Side-chain changes in a minibinder for L-rhamnose mutarotase

This site on L-rhamnose mutarotase offers little for a binder to grip. It is a mostly helical surface of small residues, chiefly alanine, with acidic side chains among them. A binder has to cover the small nonpolar groups while leaving the carboxylates either in water or with a polar partner. All structures and outcomes here come from computational prediction, not measurement, and real binding may differ.

Target sequence: MQRVCFLLKVRRDRIAEYRERHAAVWPEMCEALSATGWHNYSLFLRDDGLLVGYLETEDFAAARSGMEATEVNARWQAEMGPLFESLDGDRPDEAMKPLTEVFHLA

Starting binder, 76 residues: SRARARKLLRKIEAARRLVAGLSPRKIRNHRLILRGMADTFRFNVAAVDDFDADPRLRRRALKQIDRLEALLRASQ

The two are predicted to dock like this:
């Protein structure tokens, strides 16, 4: 089981919408995440738009590839994409670069 | 291009590994999502001319999709 943490940036003027959309994430989206190996998945949002994602997975590359191939993720990405600041032209799902874990306490 | 075909093949292989690690119960519980994933891969392999440059890559991609679909059938 890998622990994965990544950073994204929500546009400052879209933070309220981001929160609203994630208060009721589509059940089909939640199912797709589970089916493709995303476990204990949490998103934390700082008031300037910094988004911290944390999940546990057997294989993050496989989990990402599985989500990319689902129809529900295509719909979700189309709706969520405009809410993020693009880092150097990357799409949000392409910008999920894992941080280095420097400490863990079980 | 050949590079784009290899990238798609790697994504398909990763997804097949993912499904191979799921319990039969999890496969059954998520069968519509997983079936849709397999269908998307099959459509993309058929639609991407990049495999014309290397038919071996297309054959490998289709074989991986066949294995993925077999996992879905075996859990029904």
């Amino acid at each position: 089981m890998q622990r994965v943490c990544f950073l994204l940036k929500v546009r400052r003027d879209r933070i309220a919408e981001y929160r609203e959309r994630h208060a009721a994430v589509w059940p089909e989206m939640c199912e797709a995440l589970s089916a493709t190996g995303w476990h204990n998945y949490s998103l934390f949002l700082r008031d300037d738009g910094l988004l911290v994602g944390y999940l546990e997975t057997e294989d993050f590359a496989a989990a990402r590839s599985g989500m990319e191939a689902t129809e529900v993720n295509a719909r979700w990405q189309a709706e969520m994409g405009p809410l993020f600041e693009s880092l150097d032209g990357d799409r949000p799902d392409e910008a999920m670069k894992p941080l280095t874990e420097v400490f863990h306490l079980a | 291009s050949r590079a784009r075909a290899r990238k798609l093949l790697r994504k398909i292989e990763a997804a097949r590994r993912l499904v191979a690690g799921l319990s039969p119960r999890k496969i059954r519980n998520h069968r519509l999502i997983l079936r849709g994933m397999a269908d998307t891969f099959r459509f993309n392999v058929a639609a991407v001319d990049d495999f014309d440059a290397d038919p071996r890559l297309r054959r490998r991609a289709l074989k991986q999709i066949d294995r993925l679909e077999a996992l879905l059938r075996a859990s029904q």

In the starting model, binder helix 1 sets K11 against target S65 and E68, A14 against A62, R17 against D59 and L18 against T36. On helix 2, H30 and I33 cover the target around A35, while M37, T40 and F41 gather around target A69. Each mutant is made from, and compared with, the best design so far, called the reference.

1. With D39->R, the binder is predicted to bind the target far more avidly. The aspartate, on helix 2, has no steady partner, whereas the arginine forms a salt bridge with target E71. Reversing the charge probably both adds an attraction and removes a repulsion from this acidic surface. The mutant becomes the reference.

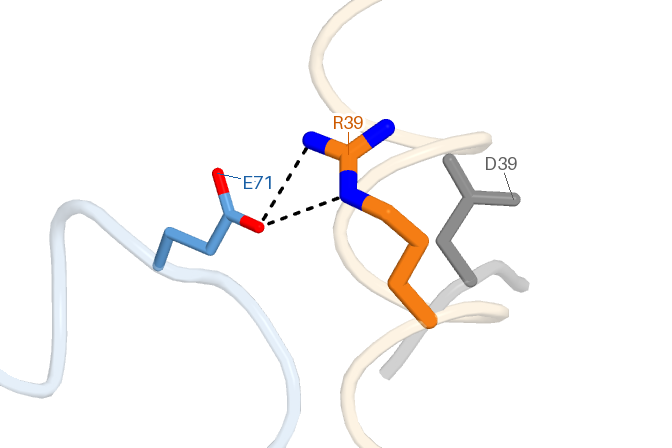
D39->R beside target E71, with the old side chain in gray, the new one in orange and the target in blue. In every panel, a dashed line is a polar contact in that particular model; the text counts only contacts that most of the models share.

2. For the A14->F mutant, the computed strength of binding shrinks sharply. The alanine on helix 1 rests against target A62, and the phenylalanine reaches A61 as well. Despite the wider contact, the ring is probably too large for a place where the chains approach closely. A14 stays.

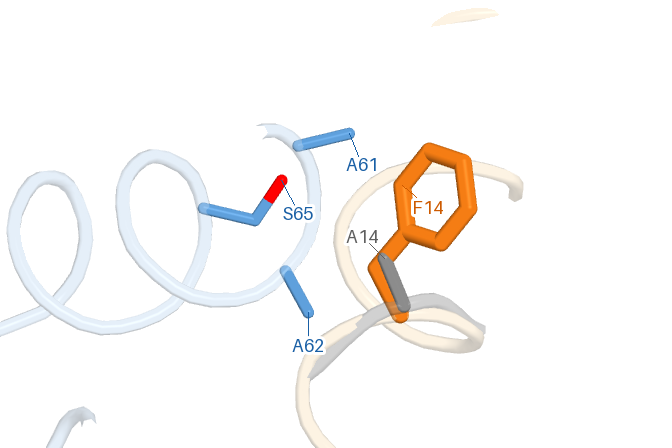
A14->F with target A61, A62 and S65.

3. The predicted outcome for H30->F, set against the reference, is a loss. The histidine on helix 2 lies against target E31 and A35 and hydrogen-bonds to E31. Phenylalanine keeps both neighbours and adds target S34, and binder I33 gains contact with A35, but the hydrogen bond disappears. A wholly nonpolar ring may be a poor neighbour for the carboxylate. H30 is retained.

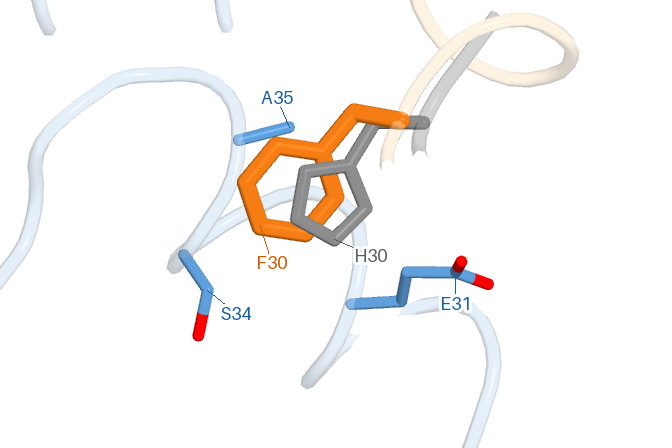
H30->F with target E31, S34 and A35.

4. With N29->K, the binder is expected to hold the target more tightly. Both side chains only graze target E31 from helix 2, so no new contact accounts for the gain. Longer-range attraction between the lysine and the acidic surface is a plausible cause. K29 joins R39 in the reference.

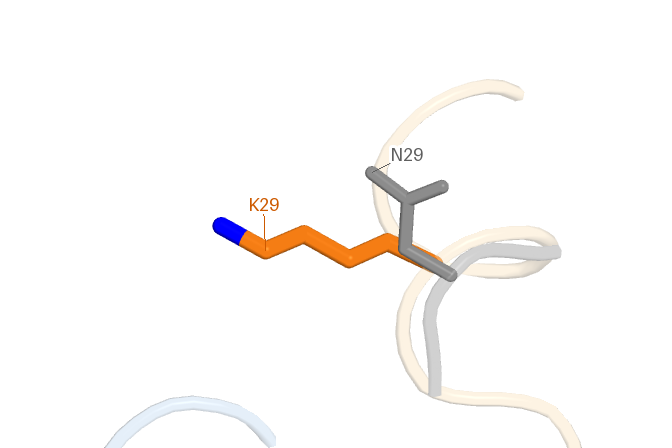
N29->K, with no target residue near enough to be drawn.

5. For the G36->R mutant, predicted binding weakens greatly. The glycine on helix 2 is in marginal contact with target A69 and E71, and with arginine there the binder cannot be placed reliably on the target. There may be no room for a long side chain, however suitable its charge. G36 stays.

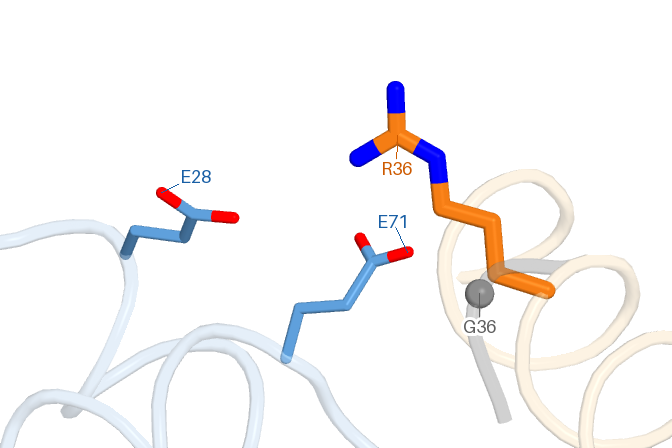
G36->R with target E28 and E71.

6. The computed result of K11->N is a large loss of binding. The lysine on helix 1 lies along target S65 and forms a salt bridge with E68. Asparagine still touches S65 and hydrogen-bonds to both residues, but these neutral bonds apparently cannot replace the charge pair. The reference keeps K11.

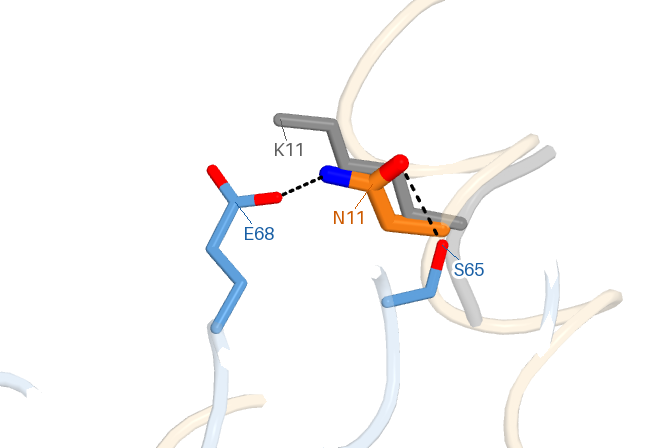
K11->N with target S65 and E68.

7. With M37->F, the binder is predicted to bind much less avidly. The methionine on helix 2 covers target G66 and A69, while the mutant has no dependable bound arrangement. A flexible chain can probably settle over these very small residues in a way that a rigid ring cannot. M37 is retained.

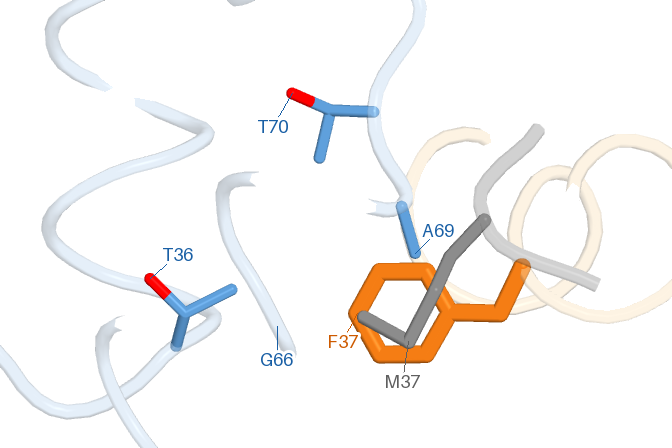
M37->F with target T36, G66, A69 and T70.

8. For the K29->Y mutant, the modelled strength of binding falls steeply. Tyrosine, like lysine, only skims target E31. Losing the positive charge may contribute, in keeping with the advantage of lysine over asparagine, but the contacts do not explain so large a drop. K29 stays.

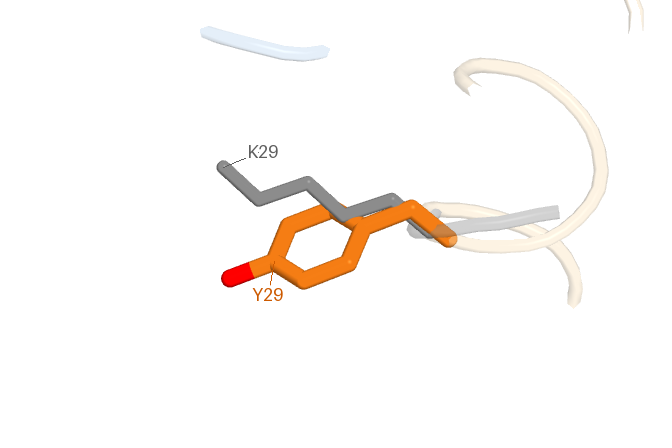
K29->Y, with no target residue close enough to show.

9. The predicted outcome for L18->F, relative to the reference, is a wash. The leucine on helix 1 touches target T36 and A62, and phenylalanine keeps T36 while trading A62 for G37. The position seems to have room for a larger hydrophobic group without profiting from it. The reference keeps L18.

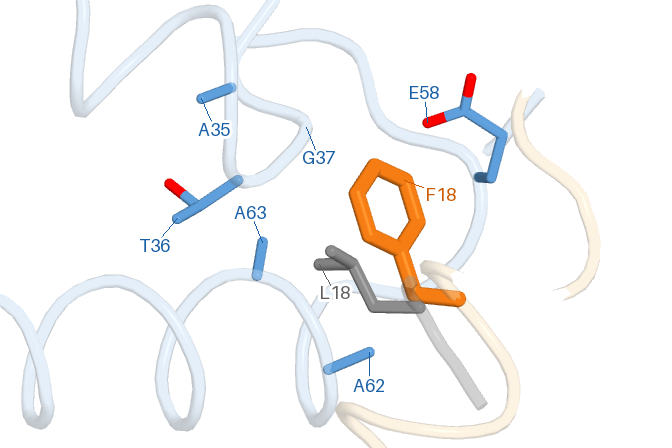
L18->F with target A35, T36, G37, E58, A62 and A63.

10. With F43->R, the binder is expected to bind more avidly. The phenylalanine on helix 2 makes no lasting contact, and the arginine just reaches target E71. So faint a contact suggests a general electrostatic benefit more than a specific pairing. R43 is carried forward with K29 and R39.

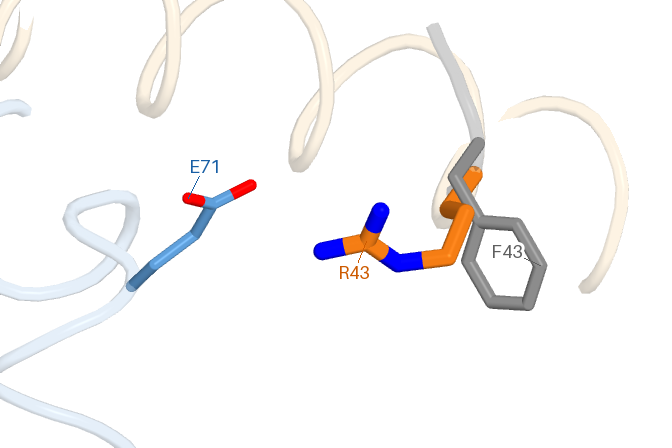
F43->R with target E71.

11. For the H30->K mutant, computed binding strength drops a long way. Histidine hydrogen-bonds to target E31 and sits against A35, whereas lysine leaves the binder's placement uncertain. A nearby glutamate is thus no guarantee that lysine will suit, and the flat shape of a ring may matter more here than charge. H30 stays.

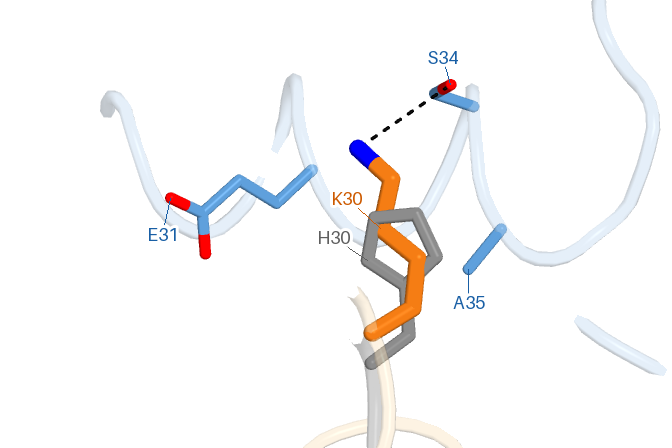
H30->K with target E31, S34 and A35.

12. The predicted result of K11->N, now made in the reference that carries R43, is again a large loss. As before, hydrogen bonds to target S65 and E68 replace the salt bridge with E68. The added positive charge on helix 2 does not appear to make this pairing on helix 1 dispensable. K11 is retained.

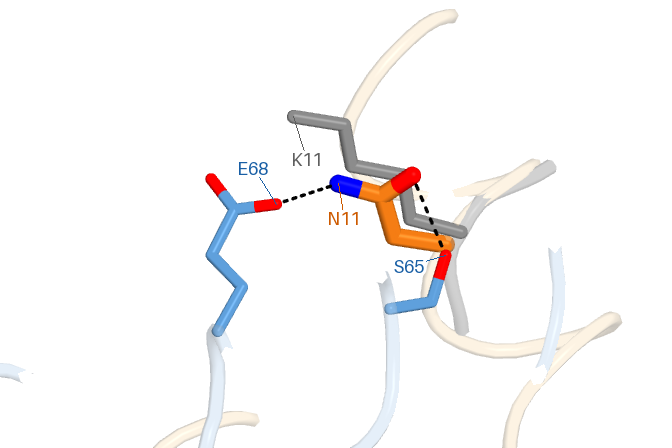
K11->N beside target S65 and E68.

13. With H30->Y, the binder is predicted to bind about as well as before. Tyrosine lies against target E31, S34 and A35 without the histidine's hydrogen bond, just as phenylalanine does, so the contacts do not explain why it fares better. Its hydroxyl may make the ring more acceptable in these polar surroundings. The reference keeps H30.

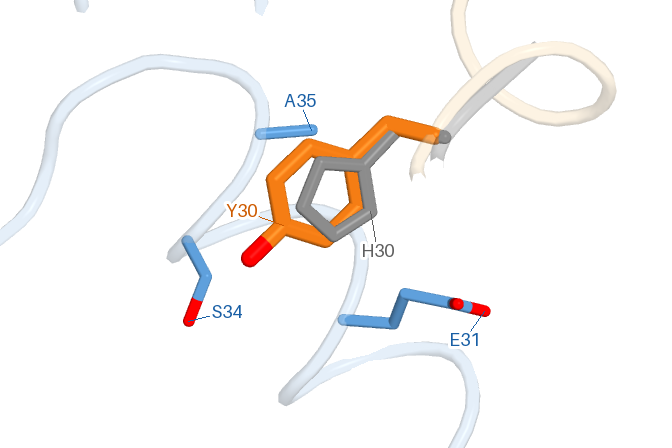
H30->Y with target E31, S34 and A35.

14. For the K11->R mutant, the expected strength of binding shrinks. Arginine preserves the salt bridge with target E68 but gives up the contact with S65. The penalty is milder than with asparagine, which suggests that charge matters most and that the fit of lysine along S65 adds to it. K11 stays.

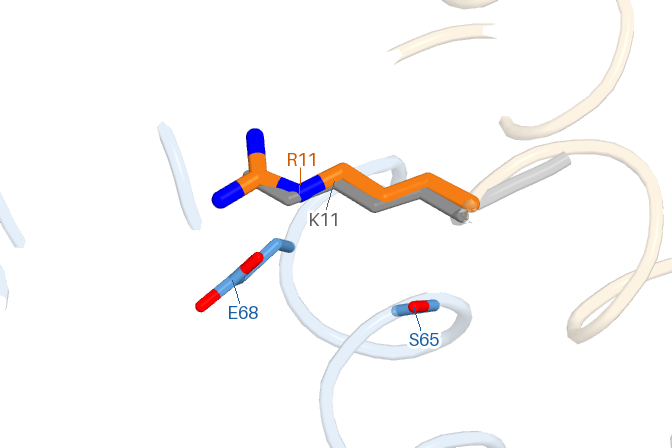
K11->R with target S65 and E68.

15. The computed outcome for M37->T is a heavy loss of binding. Methionine spans target G66 and A69, while the threonine mutant yields no trustworthy complex. Threonine is short, branched and polar, and probably cannot cover the same patch. Taken with phenylalanine, it points to a need for both reach and flexibility. M37 is retained.

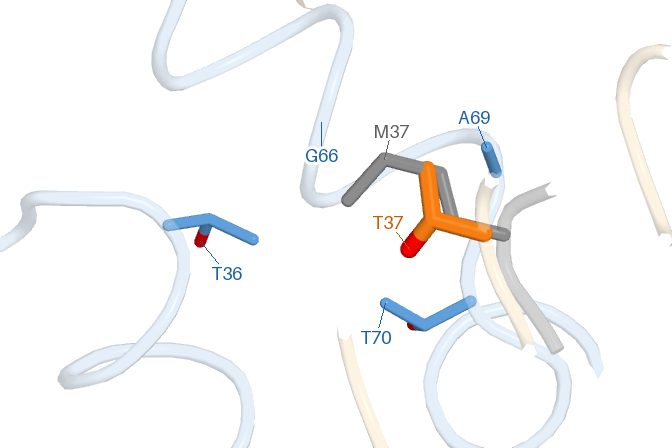
M37->T with target T36, G66, A69 and T70.

16. With A14->T, the binder is predicted to bind far less avidly. Threonine still meets target A62, but binder K11, a helical turn away, loses its contact with target S65. As with phenylalanine, added bulk seems to disturb the close seating of helix 1. A14 stays.

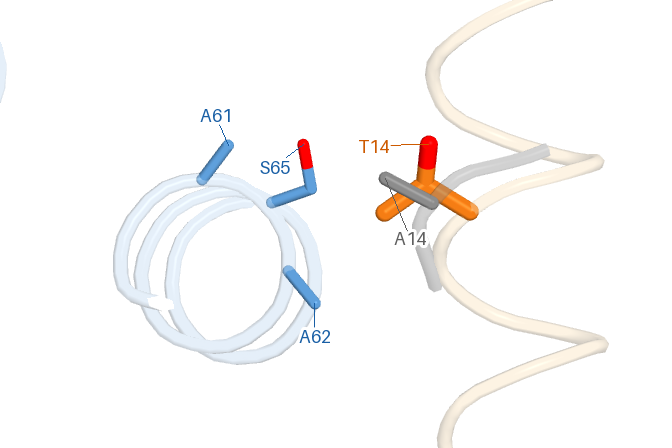
A14->T with target A61, A62 and S65.

The best design of the series is mutant 10, which combines N29->K, D39->R and F43->R. It is predicted to bind far better than the starting design, and its interface is modelled with confidence.

Final sequence: SRARARKLLRKIEAARRLVAGLSPRKIRKHRLILRGMARTFRRNVAAVDDFDADPRLRRRALKQIDRLEALLRASQ

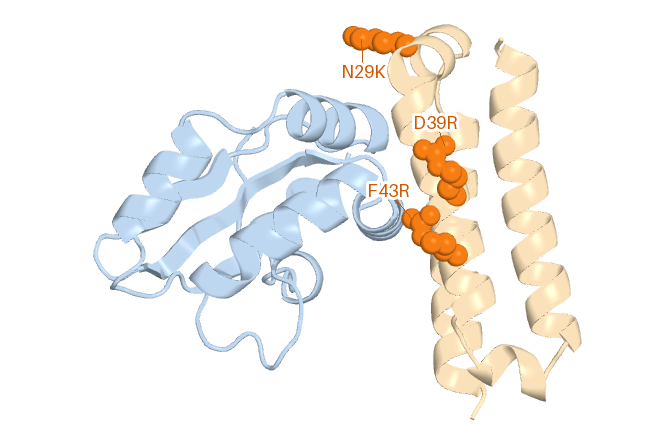
The final complex, with the target in pale blue, the binder in pale orange and the side chains that differ from the start as orange spheres.

The predictions favor a close-fitting centre with positive charge around it. On helix 2, binder M37 covers target G66 and A69, and flexible methionine is strongly preferred to phenylalanine or threonine. Binder I33 lies against target E28, E31, A32 and T70, F41 rests on A69, and T40 hydrogen-bonds to the A69 backbone, although no mutant tests these positions. On helix 1, lysine is favored at position 11, where it both lies along target S65 and pairs with E68.

Binder positions 14 and 36 do best kept small, as alanine and glycine. Position 18 accepts leucine or phenylalanine against target T36, and position 30 favors a ring with a polar group, histidine or tyrosine. Arginine at 39, paired with target E71, gives the largest predicted gain in binding, and lysine at 29 and arginine at 43 help with little direct contact. The predictions argue against adding bulk at 14 or 36, removing the charge at 11 or 29, and assuming that a basic residue helps wherever a glutamate is near, since lysine at 30 and arginine at 36 both fare badly.